The target is the bacterial fluoride-specific ion channel FluC.

Target sequence: MLQILWVGIGGFLGAVLRYGLVSIVHRSGEVVAFPYGILTANLIGSFLIGFLSVWGDGQEFLPAEARAFIFIGLLGSFTTFSTFANDSLNLLRVEQSNMAFANMALHLFLGLGAVWLGRVLAIRLF

Starting nanobody, numbered sequentially like the target: QVQLVETGGGLVQPGGSLRLSCTASGFTFDGGYMTWYRQAPGKQRELVAVIYYLDDITNYTDSVRGRFTISRDNTKNMVYLQMNSLKPEDTAVYYCNVQGSDSWGQGTQVTVSS

Structure prediction before any mutation:
């Protein structure tokens, strides 16, 4: 009931924030012939879920609605597996297998590293 | 196999405009990124413009920012480069490319000269 509403509000904000981040990454600085905006969003979201998971465990009074907003809505929509998968498939479709596998490996290893780093930092602060 | 055909080049005076077109065959553009490169005589091929994803976010090298506009039409499987306020420095062979593939067309010559 109220959880669904907060998931929706979080989802709206997360999607808008991802759109903005990807736009900034792709418009900023030197022009680059690789769409690394999604990688950036997924790494930031991975760090944040690691950090906020530890922080949230220390906040026993945090309501279920706030957890649904943060973890299901906001972080859930800020990162994206479907776009990552589509990017990887599109690279394979133009016979850029090396770039496709690099995208997959970067998401896997840097994503896990980002979650770990987020948890470590939060443990030191809380 | 991706095959690319660039058209629209020609001779134009400084300050003039040209619109380049690129048609891809053997590949249907449906969500990847497209780029334009150029290669001036005696220089390496340089990236000029990119158009990303379905939301058409674009970026440009500094020397053409504000003068060139990349666009695409997925229903026609085409990408365009509108070049305004052309300068002699823009003289080059222009190539389009799909997602960094190793496939290149013959390009289209753009010459800006008085």
């Amino acid at each position: 009931m109220l959880q669904i509403l907060w998931v929706g509000i979080g989802g709206f904000l997360g999607a808008v924030l991802r759109y903005g981040l990807v736009s900034i990454v792709h418009r900023s600085g030197e022009v680059v012939a690789f769409p690394y905006g999604i990688l950036t969003a997924n790494l930031i979201g991975s760090f944040l879920i690691g950090f906020l998971s530890v922080w949230g465990d220390g906040q026993e009074f945090l309501p279920a609605e706030a957890r649904a907003f943060i973890f299901i809505g906001l972080l859930g929509s800020f990162t994206t597996f479907s776009t990552f998968a589509n990017d990887s498939l599109n690279l394979l479709r133009v016979e850029q297998s090396n770039m496709a596998f690099a995208n997959m490996a970067l998401h896997l290893f840097l994503g896990l590293g980002a979650v770990w780093l987020g948890r470590v930092l939060a443990i030191r602060l809380f | 196999q991706v095959q690319l055909v660039e058209t629209g080049g020609g001779l134009v005076q400084p300050g003039g405009s040209l619109r380049l077109s690129c048609t891809a065959s053997g590949f249907t553009f449906d969500g990847g990124y497209m780029t334009w490169y150029r290669q001036a005589p005696g220089k390496q091929r340089e990236l000029v413009a990119v158009i990303y994803y379905l939301d058409d976010i674009t970026n440009y090298t500094d020397s053409v920012r504000g003068r060139f506009t990349i666009s695409r039409d997925n229903t026609k499987n085409m990408v365009y480069l509108q070049m305004n306020s052309l300068k002699p420095e823009d003289t080059a062979v222009y190539y389009c490319n799909v997602q960094g593939s190793d496939s290149w067309g013959q390009g289209t010559q753009v010459t800006v000269s008085s």

All structures and effects of substitutions below are inferred from computer predictions, not measured.

## Mutant 1

What do the binder's CDR2 substitutions Y53→W and D55→I do to predicted affinity?

Result: They leave it about level, and the starting design remains the baseline. Y53 rests against target D87, whereas W53 finds no lasting partner. Position 55 engages the target as neither aspartate nor isoleucine.

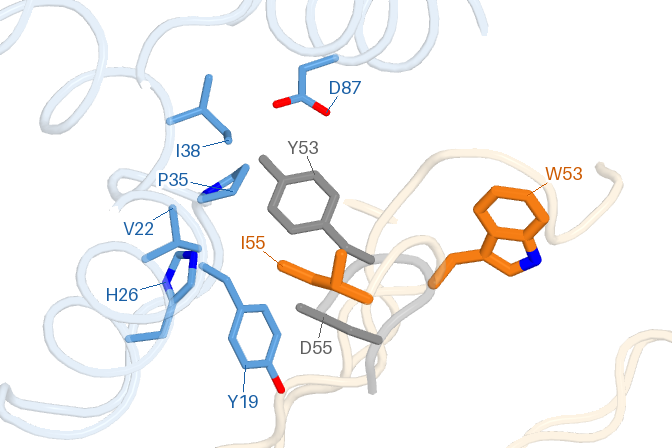
Y53→W and D55→I near target H26 and D87, with old side chains gray, new ones orange and target residues blue. In every panel, a dashed line is a polar contact in that particular model; the text goes by what most predictions agree on, which may be fewer bonds.

## Mutant 2

Does Y52→Q in CDR2 damage predicted binding?

Result: It does, and the baseline stays. Y52 lies against target H26 and P35 and hydrogen-bonds to the target's V32 backbone. The mutant cannot be placed reliably; flexible glutamine probably replaces the ring's broad surface poorly.

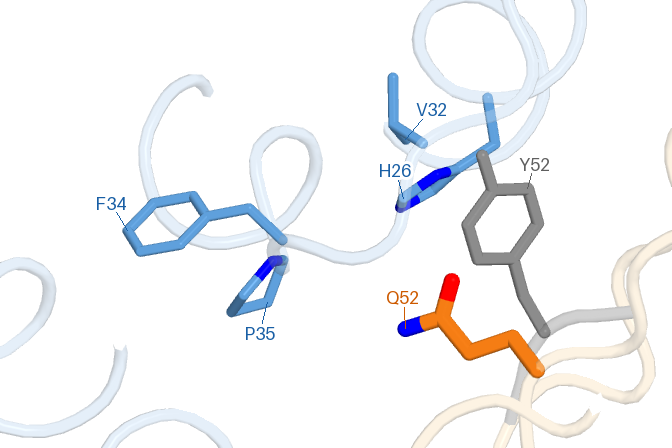
Y52→Q with target H26, V32 and P35.

## Mutant 3

Would D30→Q (CDR1), Y53→R (CDR2) and G100→F (CDR3) change predicted binding?

Result: Yes, they weaken it and are dropped. In the baseline, D30 forms a salt bridge with target R93, Y53 touches target D87, and G100's backbone hydrogen-bonds to target Q96. Glutamine lacks the charge for that bridge, but with the mutant's position uncertain, no single substitution can be blamed.

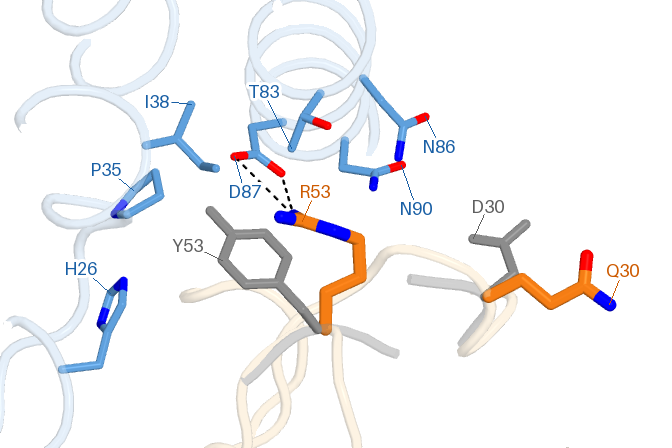
Y53→R and D30→Q with target N86, D87 and N90.

## Mutant 4

True or false: would V98→W in CDR3 boost predicted affinity?

Result: False; it falls, and the baseline stands. V98 only grazes target V94. No dependable complex emerges with tryptophan, so contacts cannot explain the loss.

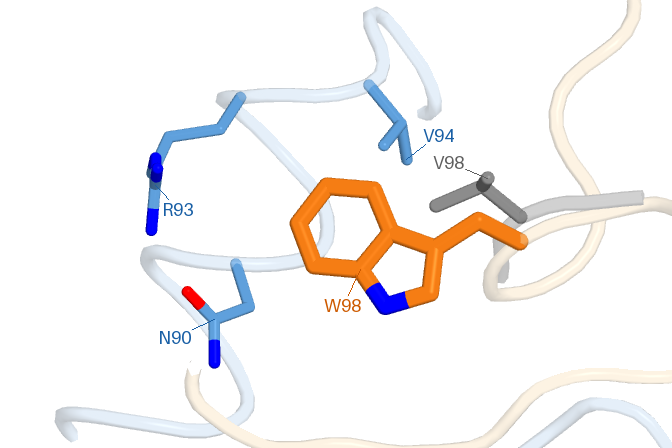
V98→W with target N90, R93 and V94.

## Mutant 5

What does pairing D55→Y with V98→W do to predicted affinity?

Result: It raises it, giving a new baseline. Where D55 had no stable contact, Y55 hydrogen-bonds to target R18 and lies against target Y19 and V22. W98 settles against target V94, and binder L54 gains contact with target I38.

Since V98→W alone was unfavorable, D55→Y makes the difference here. Tyrosine plausibly suits this helix by offering a ring to the hydrophobic patch and a hydroxyl to the arginine.

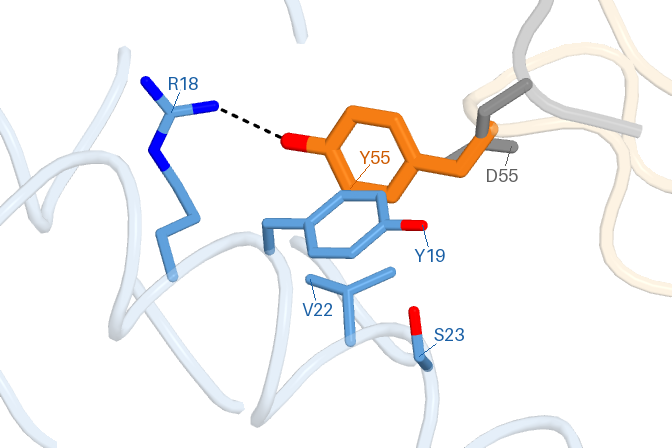
D55→Y with target R18, Y19 and V22.

## Mutant 6

Do Y33→F in CDR1 and I57→Y in CDR2 damage predicted binding?

Result: Yes, severely, so neither is kept. Y33 hydrogen-bonds to the target's A33 backbone and touches target A33, F34 and P35. I57 sits against target V22, S23, H26 and R27. The mutant has no trustworthy placement; the missing hydroxyl at 33 or added bulk at 57 could be responsible.

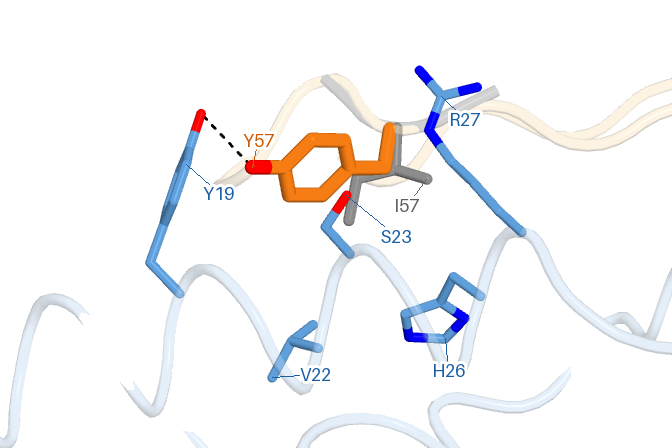
I57→Y with target V22, S23, H26 and R27.

## Mutant 7

Would G31→F in CDR1 make the nanobody bind differently from the baseline?

Result: Yes, more weakly in the prediction, so glycine stays. G31 just brushes target N90, while F31 touches target N86 and makes a backbone hydrogen bond to N90. However, binder D30 loses its salt bridge to target R93, and binder L54 leaves target I38 and T83. Accommodating the ring apparently costs more than it adds.

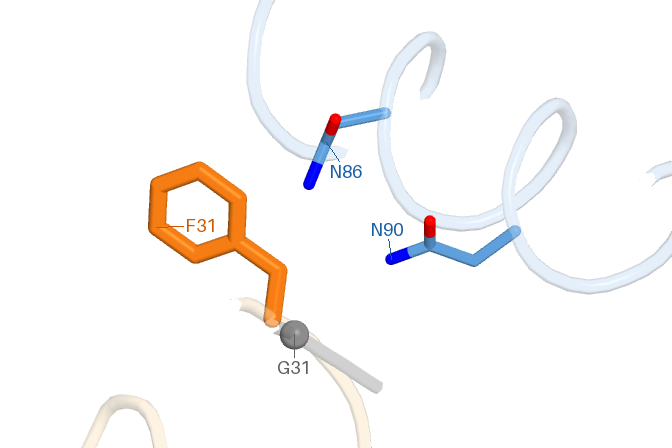
G31→F with target N86 and N90.

## Mutant 8

True or false: would I57→Q with S101→R in CDR3 boost predicted affinity?

Result: False; it declines, and the baseline holds. Q57 gives up isoleucine's contact with target V22 but hydrogen-bonds to target S23 and H26. R101 meets target V94 and bonds to its backbone, where serine hardly reached. Meanwhile, binder Y55 loses its bond to target R18, which may outweigh these gains.

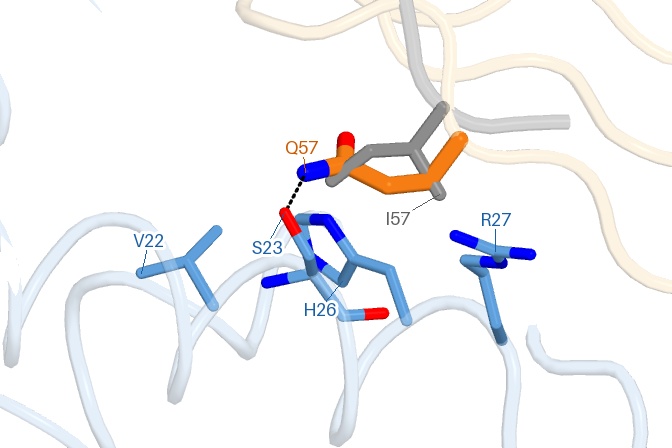
I57→Q with target V22, S23, H26 and R27.

## Mutant 9

What do Y33→N, Q99→L in CDR3 and S101→R do to predicted affinity?

Result: They raise it, and all join the baseline. The nanobody shifts, and N33 gives up tyrosine's hold on target A33, F34 and P35. Q99 had engaged target N90 and V94; L99 instead lies against the target loop's V31, V32 and A33, a natural match for leucine. R101 rests against target V94.

Binder Y53 gains a hydrogen bond to target N86, as does G31's backbone to target N90. D30's salt bridge and Y52's bond to the target backbone disappear, so neither seems essential. Credit belongs to the combination.

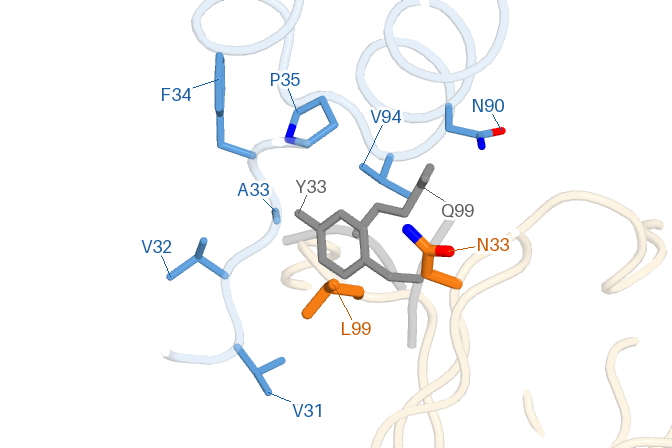
Q99→L and Y33→N with target V31, V32, A33 and N90.

## Mutant 10

Do Y55→R and T58→H in CDR2 damage predicted binding?

Result: They do, badly, and both are discarded. T58 scarcely meets target R27, whereas Y55 holds target R18, Y19 and V22. The mutant's placement is unreliable. A positive charge beside target R18 is a plausible problem, though H58 may contribute.

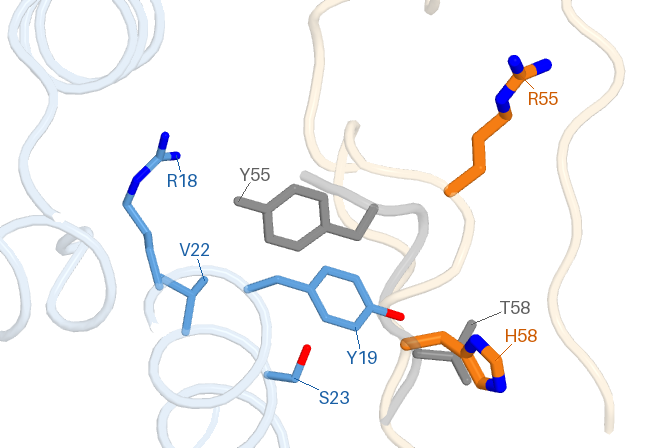
Y55→R and T58→H laid onto the baseline's pose, with target R18, Y19 and V22.

## Mutant 11

Would reverting Y55→D and W98→V change predicted binding?

Result: Yes, it becomes much weaker, so both aromatics stay. The nanobody shifts, and D55 hydrogen-bonds to target H26 in place of tyrosine's contacts with target R18, Y19 and V22. V98 still touches target V94, but binder L99 loses target V31. The aromatic pair appears to support the baseline's arrangement.

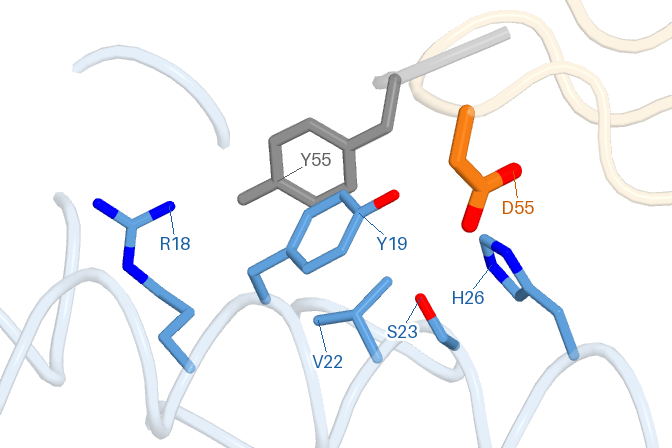
Y55→D with target R18, Y19, V22 and H26.

## Mutant 12

True or false: would Y53→F with G100→Y boost predicted affinity?

Result: False; it drops sharply, and the baseline is unchanged. Without a hydroxyl, F53 loses the hydrogen bonds to target N86 and D87. Y100 keeps glycine's backbone bond to target Q96 and adds contacts with target A33, F34 and M99. Yet the nanobody moves, pulling L54 off target I38 and L99 off target V31. Either substitution could be the cause.

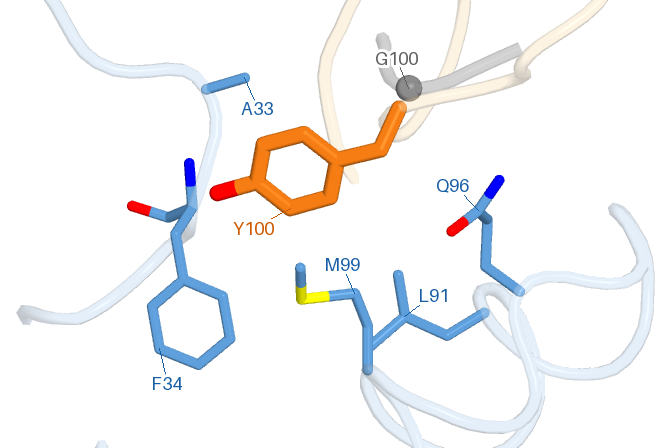
G100→Y with target A33, F34, Q96 and M99.

## Mutant 13

What do T28→L in CDR1 and I57→L do to predicted affinity?

Result: They leave it roughly unchanged and are not adopted. T28 lightly touches target R93, while L28 has no persistent partner. L57 retains target V22, S23 and H26 but not R27, consistent with a swap between similar hydrophobic side chains.

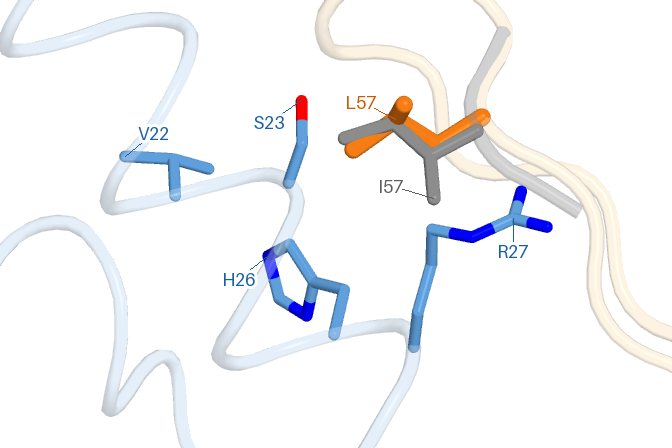
I57→L with target V22, S23, H26 and R27.

## Mutant 14

Does I57→Q alone damage predicted binding?

Result: It doesn't; binding is predicted to improve, and this becomes the baseline. Q57 lets go of target V22 and R27, but its amide hydrogen-bonds to target S23 and H26, which isoleucine's side chain cannot do.

Mutant 8 also carried Q57 and R101, but lacked N33 and L99. Glutamine's benefit may therefore depend on the shifted arrangement those accompany.

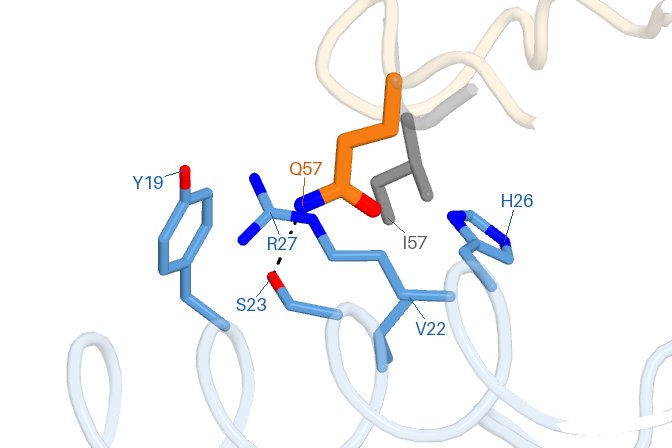
I57→Q with target V22, S23, H26 and R27.

## Mutant 15

Would G32→N (CDR1), Y52→F and L54→P (CDR2) change predicted binding?

Result: Yes, they weaken it greatly and are set aside. In the baseline, G32 skims target N90, Y52 meets target H26, and L54 lies against target I38 and T83. No credible complex is predicted. Proline could distort CDR2, but the effects cannot be separated.

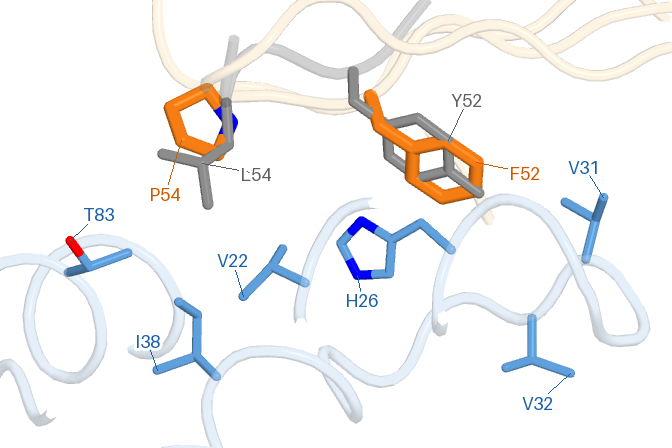
Y52→F and L54→P with target H26, I38 and T83.

## Mutant 16

True or false: would Y52→P with L54→R boost predicted affinity?

Result: False; it falls steeply, and the baseline remains. The mutant's position is uncertain. Proline removes the ring beside target H26, and arginine brings a charge where leucine met target I38 and T83; either might be costly.

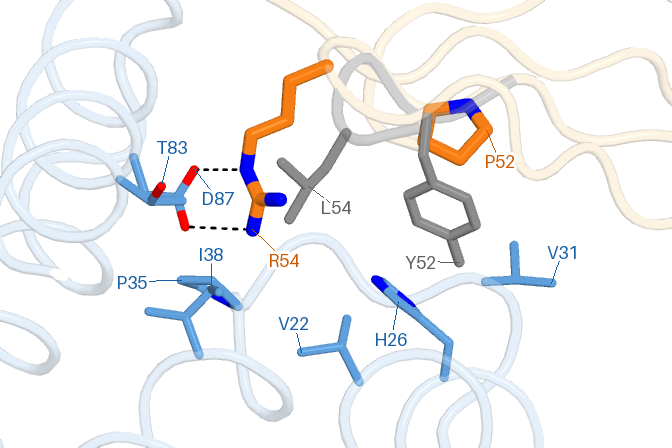
L54→R and Y52→P with target H26, I38 and T83.

## Mutant 17

What does W98→I do to predicted affinity?

Result: It reduces it greatly, so tryptophan stays. I98 still touches target V94, but neighboring binder L99 loses target V31 and V32. As with valine in mutant 11, this suggests that the large ring helps position L99.

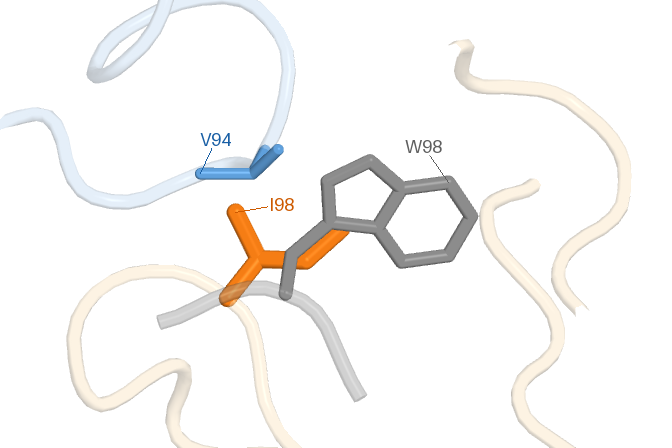
W98→I with target V94.

## What the predictions favor

The best design is mutant 14, carrying Y33→N, D55→Y, I57→Q, V98→W, Q99→L and S101→R. It is predicted to bind far better than the start, with moderate confidence in its interface.

Final sequence: QVQLVETGGGLVQPGGSLRLSCTASGFTFDGGNMTWYRQAPGKQRELVAVIYYLYDQTNYTDSVRGRFTISRDNTKNMVYLQMNSLKPEDTAVYYCNWLGRDSWGQGTQVTVSS

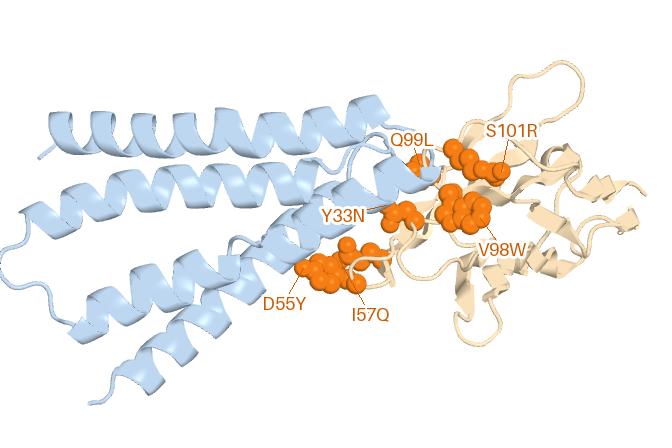
The final complex, with the target pale blue, the binder pale orange and side chains that differ from the start as orange spheres.

In CDR2, the predictions favor tyrosine at 55 for target R18, Y19 and V22, and glutamine at 57 for target S23 and H26. They also support retaining binder Y52 against target H26, Y53's hydroxyl toward target N86 and D87, and hydrophobic L54 against target I38 and T83.

In CDR3, they favor tryptophan at 98, given Y55, and the combination of L99 and R101 with CDR1's N33. W98 and R101 meet target V94, while L99 covers the target's hydrophobic V31–A33 loop, aided at V31 by framework L47 and CDR2's V50.

They argue against bulk at binder 31, glutamine at 52 and, once W98 is established, a smaller residue there. Charge at 54 or 55, proline in CDR2 and aromatics at 100 also look risky, though those substitutions were tested only in combinations. New contacts seem worthwhile mainly when the CDR2 and CDR3 anchors stay in place.